Client: The target is Protein yippee-like from Aquilegia coerulea.

Target sequence: MGRLFIESISSTMVYKCKCCRVDLTSSGQIIDKNFQSKSGKAYLFNKVVNITLGSCEDRSFVTGLHTVSDIHCSSCHQLLGWKYVSEGLCGQSEIQRREVHS

Starting binder: PPPPPPAPIKAIRKRMKKSSKRTLRRLRRRYANDPEARRYLDEMLRLVDEAESEEDINAILVSALLALGRPIYVFPVDDDEDSGELQ

Here is the predicted structure of the unmutated complex.
Amino acid sequence: MGRLFIESISSTMVYKCKCCRVDLTSSGQIIDKNFQSKSGKAYLFNKVVNITLGSCEDRSFVTGLHTVSDIHCSSCHQLLGWKYVSEGLCGQSEIQRREVHS
Amino acid sequence: PPPPPPAPIKAIRKRMKKSSKRTLRRLRRRYANDPEARRYLDEMLRLVDEAESEEDINAILVSALLALGRPIYVFPVDDDEDSGELQ
Repeated sequence: MGRLFIESISSTMVYKCKCCRVDLTSSGQIIDKNFQSKSGKAYLFNKVVNITLGSCEDRSFVTGLHTVSDIHCSSCHQLLGWKYVSEGLCGQSEIQRREVHS
Repeated sequence: PPPPPPAPIKAIRKRMKKSSKRTLRRLRRRYANDPEARRYLDEMLRLVDEAESEEDINAILVSALLALGRPIYVFPVDDDEDSGELQ
């Protein structure tokens, strides 16, 4: 990141880091508000700002194996959540479909 | 036999299915001109209806989103209200 600043979001509803109050995302990026994780309720978003990715791990789902990376606030470095990642999004889609069909 | 689980758990699962299906239908509209994507999303919608656990509903939704080229960012929330704050 070449910026000295934390990015700002101009939106009617902005979600902020609880610890340091930097903008993280907005209501316009919501995919789902009813996601349930092992640690409780969670929200899913399309796009976020002011984050860095941390360690990753593979997680087994009933639909196959997915890679997840931790998300940290770029300002205060708190662990915020995680990102689901696929190896080449189209490639993972094909691999996942083949595994399900097998 | 013992009674079924408390209503909040059943209500949560019902809300998850409704929300996941709304998202999957929105994807289906976005990919209306892609017969393979439509067929895939129709199958995911069927699997959500048949899912018997929150984990399965989540897995179906995440798989569909990733399969169609969208990264997904997940933030735990810890209150009853939408406070505009994330973890």

Consultant: All structures and binding effects here are computed estimates, with no experimental test behind them.

Client: What do I12N and V77D do to the starting binder? Its I12 rests on target Q36, while V77 touches target K41 and Y43.

Consultant: This mutant is a poorer predicted binder. D77 keeps those contacts, but N12 only grazes Q36, and binder D82 loses target Y15 and K33. Either polar replacement could be responsible. The starting design remains the parent.

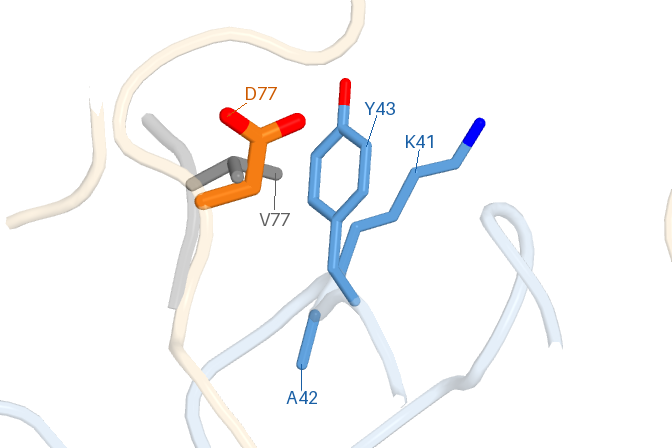
V77D beside target K41 and Y43, with the old side chain gray, the new one orange and target residues blue. Here and below, any dashes link polar atoms that lie close in one sampled model; the text follows the consensus of the predictions, so the two can differ.

Client: What about I72R and Y73L in the binder's strand? I72 lies against target L44 and Y84, and Y73 spans target F45 through V48, I71 and K83.

Consultant: The modelled interface deteriorates sharply. Backbone pairing survives, but R72 leaves L44, and the L73 side chain reaches only V48, I71 and K83. Pairing apparently needs support from side-chain packing.

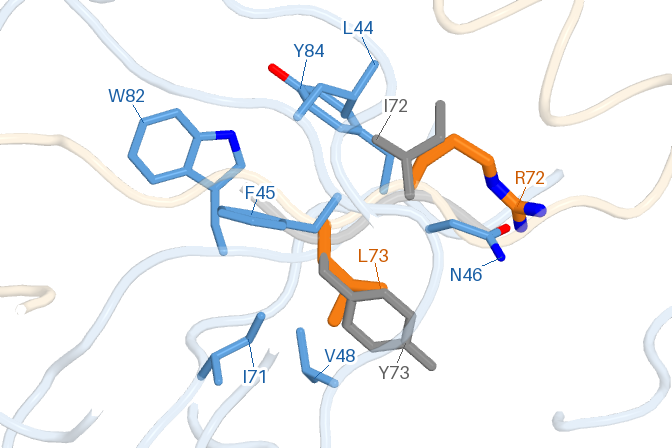
I72R and Y73L among target L44, F45, V48 and Y84.

Client: And N58L with L86V? N58 touches target F35 and hydrogen-bonds to the Q36 backbone; L86, in the binder's tail, meets target Y15, L24 and F45.

Consultant: The pair is computed to be unfavorable. L58 gains target L44 and Y84 but cannot make that hydrogen bond. The shorter V86 trades Y15 and F45 for target L80. Either loss may matter.

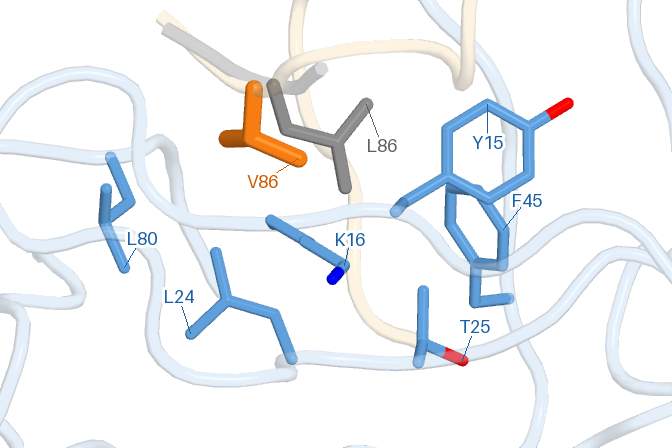
L86V near target Y15, L24, F45 and L80.

Client: How about V62Y and G69P? V62, on the third helix, sits against target F35 and Y84; loop residue G69 has no lasting contact.

Consultant: This mutant is much less likely to bind, by the model. Y62 keeps only F35, and binder I12 and M16 leave target Q36. The bulky ring may displace the helices, though P69, still without a steady contact, could strain its loop.

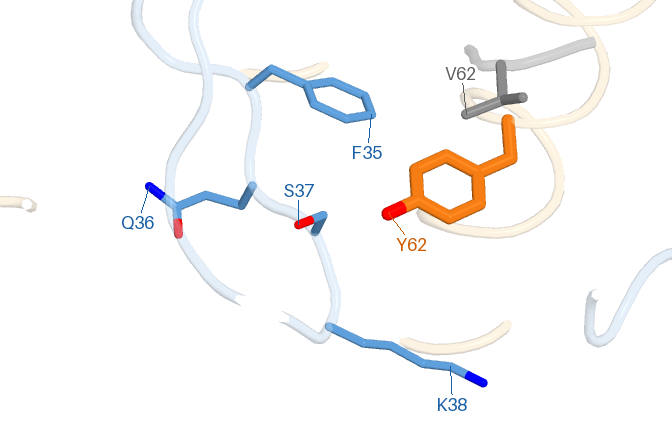
V62Y near target F35 and Q36, with the old binder overlaid on the new pose.

Client: Suppose that valine changes through V62L, alongside M16T? M16, on the first helix, touches target N34 and Q36.

Consultant: The modelled interface deteriorates. L62 adds target F61, but T16 hardly reaches Q36, and binder V74 loses target F35. Shortening position 16 or crowding around 62 could explain it.

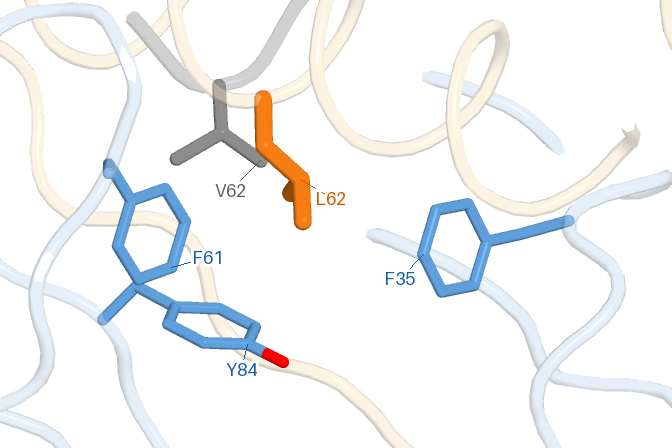
V62L among target F35, F61 and Y84.

Client: What if Y73L comes with Y40R? Y73 makes that broad strand contact, whereas Y40, on the second helix, has no stable target partner.

Consultant: The result is a poorer predicted binder. R40 stays off the interface, and L73 again loses packing against target F45 and N46. The repeated loss suggests the broad ring is useful, although neither mutant isolates it.

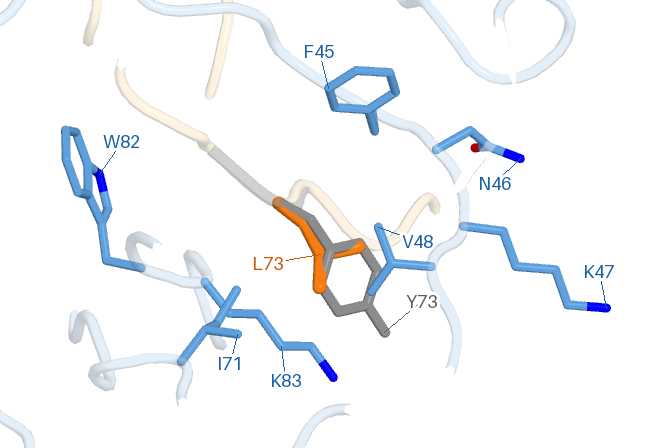
Y73L beside target F45, N46, V48 and K83.

Client: And S19G with Y40P? S19 hydrogen-bonds to target D32 and touches N34, while Y40 lacks steady contacts.

Consultant: Predicted binding is about unchanged, so the parent stays. G19 nearly loses both partners, but binder T23 and R26 gain hydrogen bonds to target D32 and the I31 backbone, respectively, perhaps compensating.

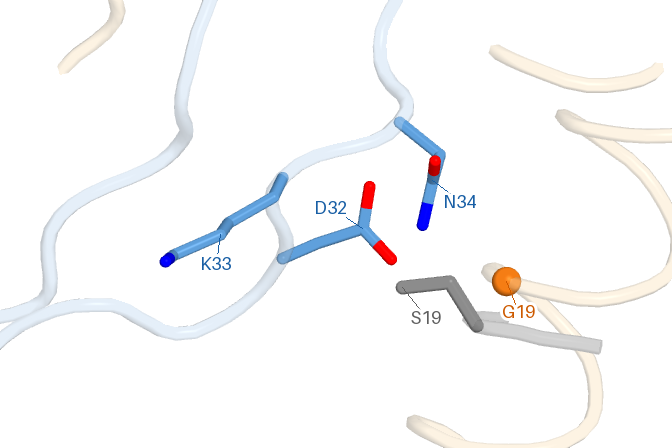
S19G beside target D32, K33 and N34.

Client: What about V62A and L86F? V62 contacts target F35 and Y84; L86 contacts target Y15, L24 and F45.

Consultant: Together they are computed to be unfavorable. F86 keeps its partners and adds target T25, while A62 loses F35. Alanine may be too small there, but the effects aren't separated.

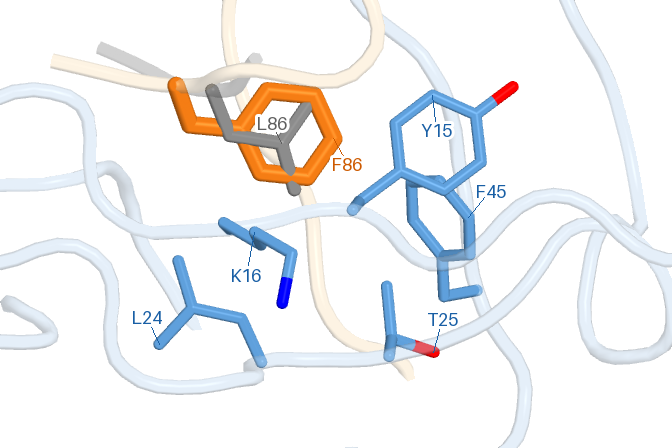
L86F among target Y15, L24, T25 and F45.

Client: How do F75G and D82E fare? Strand residue F75 nestles against target F45, V48 and L80. D82 hydrogen-bonds to target Y15 and forms a salt bridge with K33.

Consultant: The modelled interface deteriorates greatly. G75 retains only its backbone bond to target Y43, and E82 merely brushes target M13. Removing the ring probably leaves a hydrophobic patch uncovered and loosens the strand.

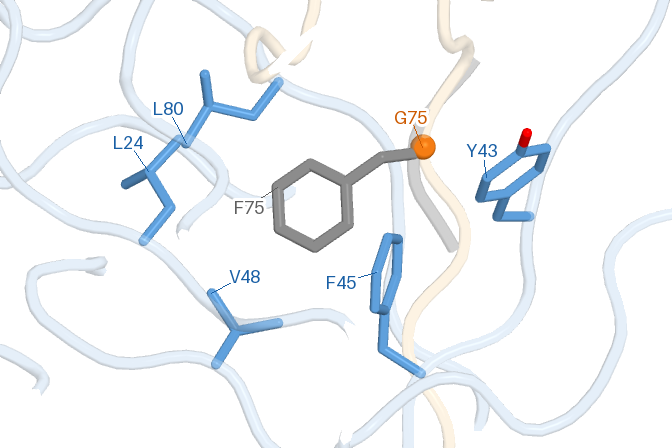
F75G beside target F45, V48 and L80.

Client: What if that aspartate changes through D82L, with Y40N away from the interface?

Consultant: Predicted binding holds roughly level, and the parent stays. L82 only skims target M13, and the tail loses backbone bonds to target K16 and K18. The contacts don't explain this tolerance, but it points toward F75G as the previous mutant's main problem.

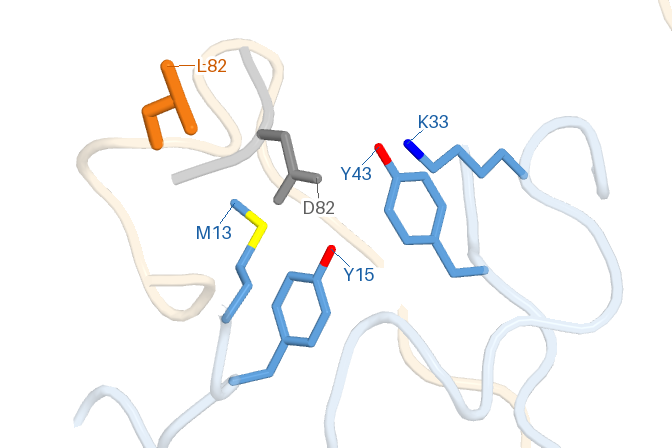
D82L near target M13, Y15 and K33.

Client: And T23V with L86F? T23 hydrogen-bonds to the backbone of target I31; L86 rests on target Y15, L24 and F45.

Consultant: This is a better predicted binder and becomes the parent. V23 lies against I31, and F86 adds target Y43 to leucine's partners. Both plausibly improve hydrophobic packing, so neither gets sole credit.

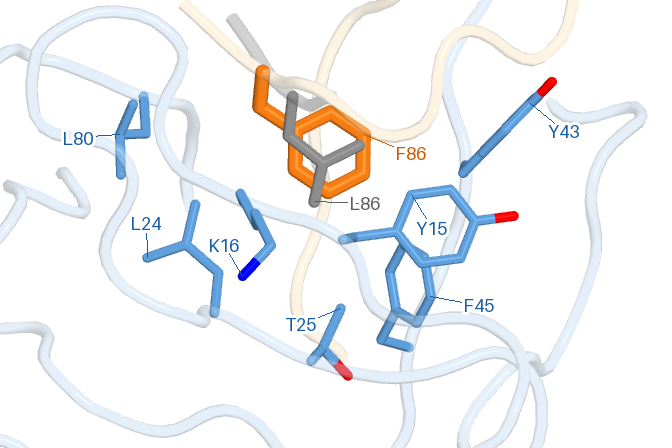
L86F among target Y15, L24, Y43 and F45.

Client: From that parent, what do S19T and F75N do? S19 hydrogen-bonds to target D32 and N34; F75 covers target F45, V48, I71 and L80.

Consultant: The mutant is far less likely to bind, by the model. T19 loses its hydrogen bonds. N75 bonds to the L80 backbone but gives up the ring's packing, and a small polar group probably suits this oily patch poorly.

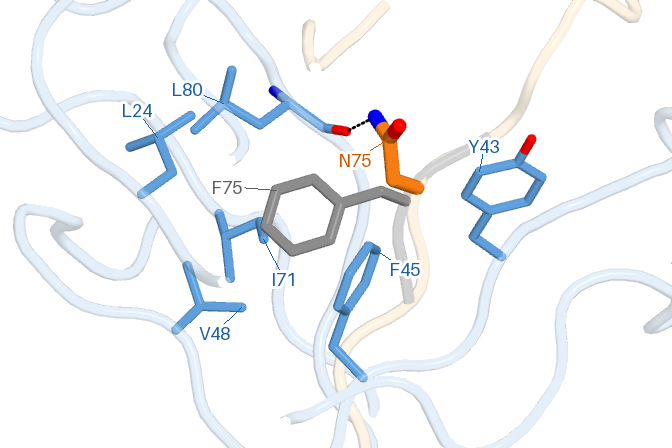
F75N among target F45, V48, I71 and L80.

Client: What about R15K and F86Y? R15 touches target N34, and F86 sits among target Y15, L24, Y43 and F45.

Consultant: They are computed to be unfavorable. K15 keeps N34, but Y86 is almost disengaged, and binder D82 loses its partners. The added hydroxyl may be hard to bury in that site.

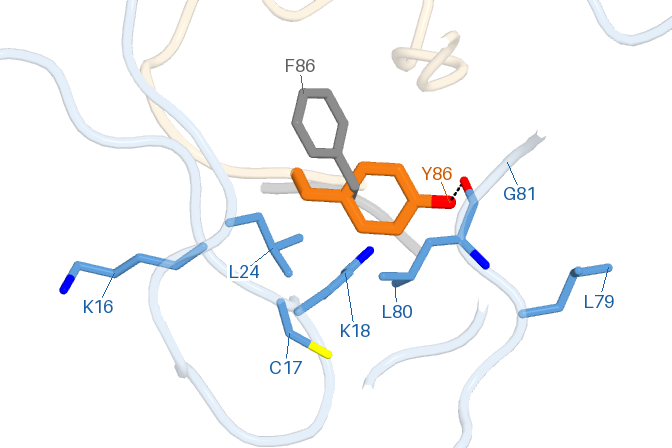
F86Y near target K16, K18, L24 and L80.

Client: And P71E with I72A? P71, just before the strand, grazes target I31, F45, N46 and K83; I72 contacts target L44 and Y84.

Consultant: The modelled interface improves, and both mutations join the parent. E71 forms a salt bridge with K83 and a backbone hydrogen bond to N46. A72 loses L44 but keeps its packing and pairing with Y84. The new polar contacts may outweigh that loss.

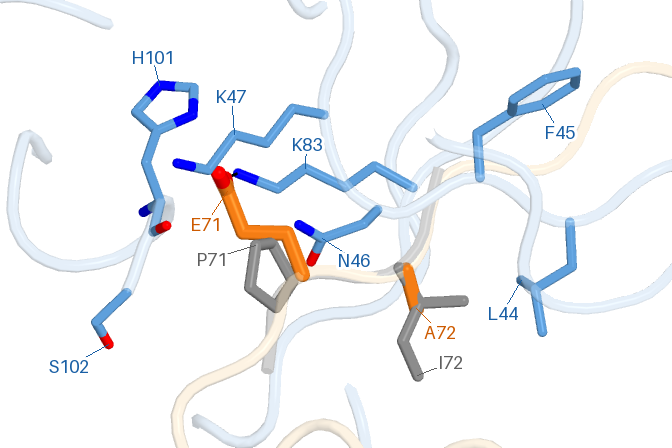
P71E and I72A beside target L44, N46 and K83.

Client: How about L47M and E85L? L47 has no consistent partner; E85 touches target K18 and forms a salt bridge with R21.

Consultant: Predicted binding is essentially the same, so neither is kept. M47 brushes target T63, and L85 settles against target K16. The salt bridge seems dispensable, or the new packing offsets it.

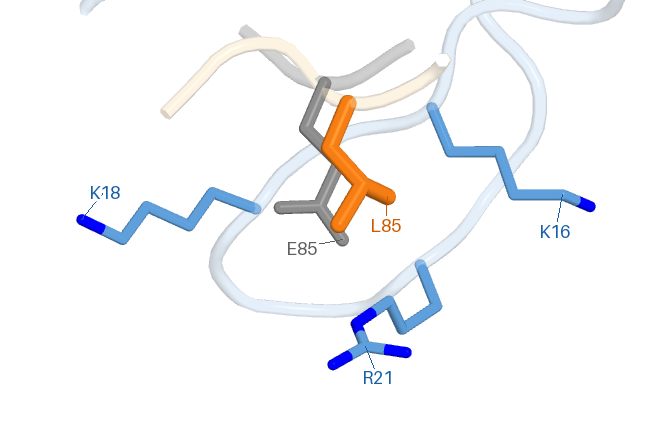
E85L near target K16, K18 and R21.

Client: What do L61N and F75L do? L61 leans on target L44, and F75 on target F45, V48, I71 and L80.

Consultant: They give a poorer predicted binder. N61 exchanges L44 for a hydrogen bond to target D32, and L75 no longer reaches V48. Reduced hydrophobic coverage at either position could be the cause.

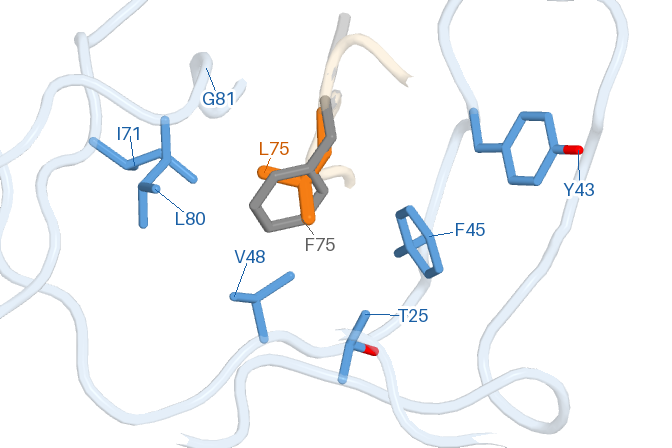
F75L among target F45, V48, I71 and L80.

Client: And A72M with F75Y? A72 touches target Y84, while F75 fills that same hydrophobic patch.

Consultant: This mutant is less likely to bind, by the model. M72 regains target L44, but Y75 packs only against target F45, and binder E71 loses its bond to target N46. The hydroxyl may keep the ring from seating, though methionine could contribute.

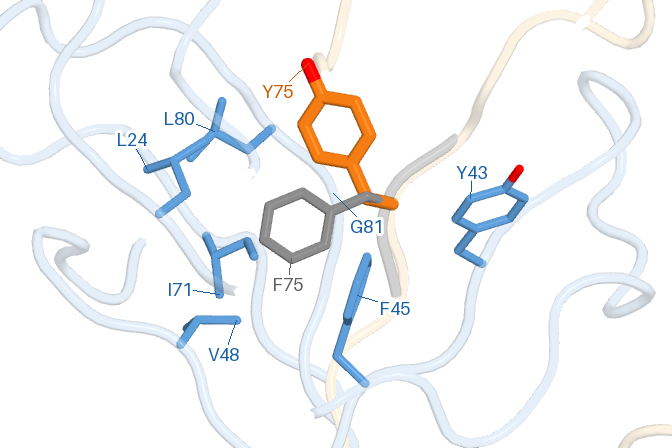
F75Y among target F45, V48, I71 and L80.

Client: Which design comes out best overall?

Consultant: The best predicted binder carries T23V, P71E, I72A and L86F: PPPPPPAPIKAIRKRMKKSSKRVLRRLRRRYANDPEARRYLDEMLRLVDEAESEEDINAILVSALLALGREAYVFPVDDDEDSGEFQ

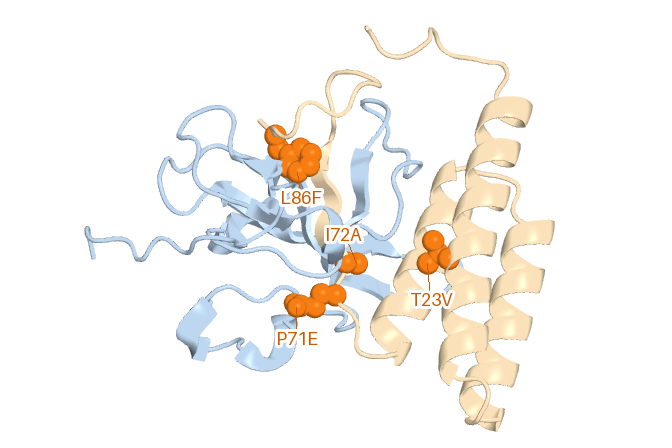
The final complex, with the target pale blue, the binder pale orange and side chains that differ from the start as orange spheres.

Client: So what does this target want from a binder?

Consultant: The predictions favor a strand at binder positions 72 to 75 that pairs with the backbone of target Y43, F45, W82 and Y84. They prefer a broad tyrosine at 73 and phenylalanine at 75, with another phenylalanine at 86 against target Y15, L24 and F45. On the helices, they favor valine at 62 against target F35 and Y84, and valine at 23 against target I31. Glutamate at 71, facing target K83, does well alongside alanine at 72.

Binder positions 40, 47, 82 and 85 appear more forgiving. The predictions discourage shrinking the rings at 73 and 75, adding hydroxyls at 75 or 86, resizing 62, and placing arginine at 72. Because the mutations come in pairs, each single-position preference remains an inference.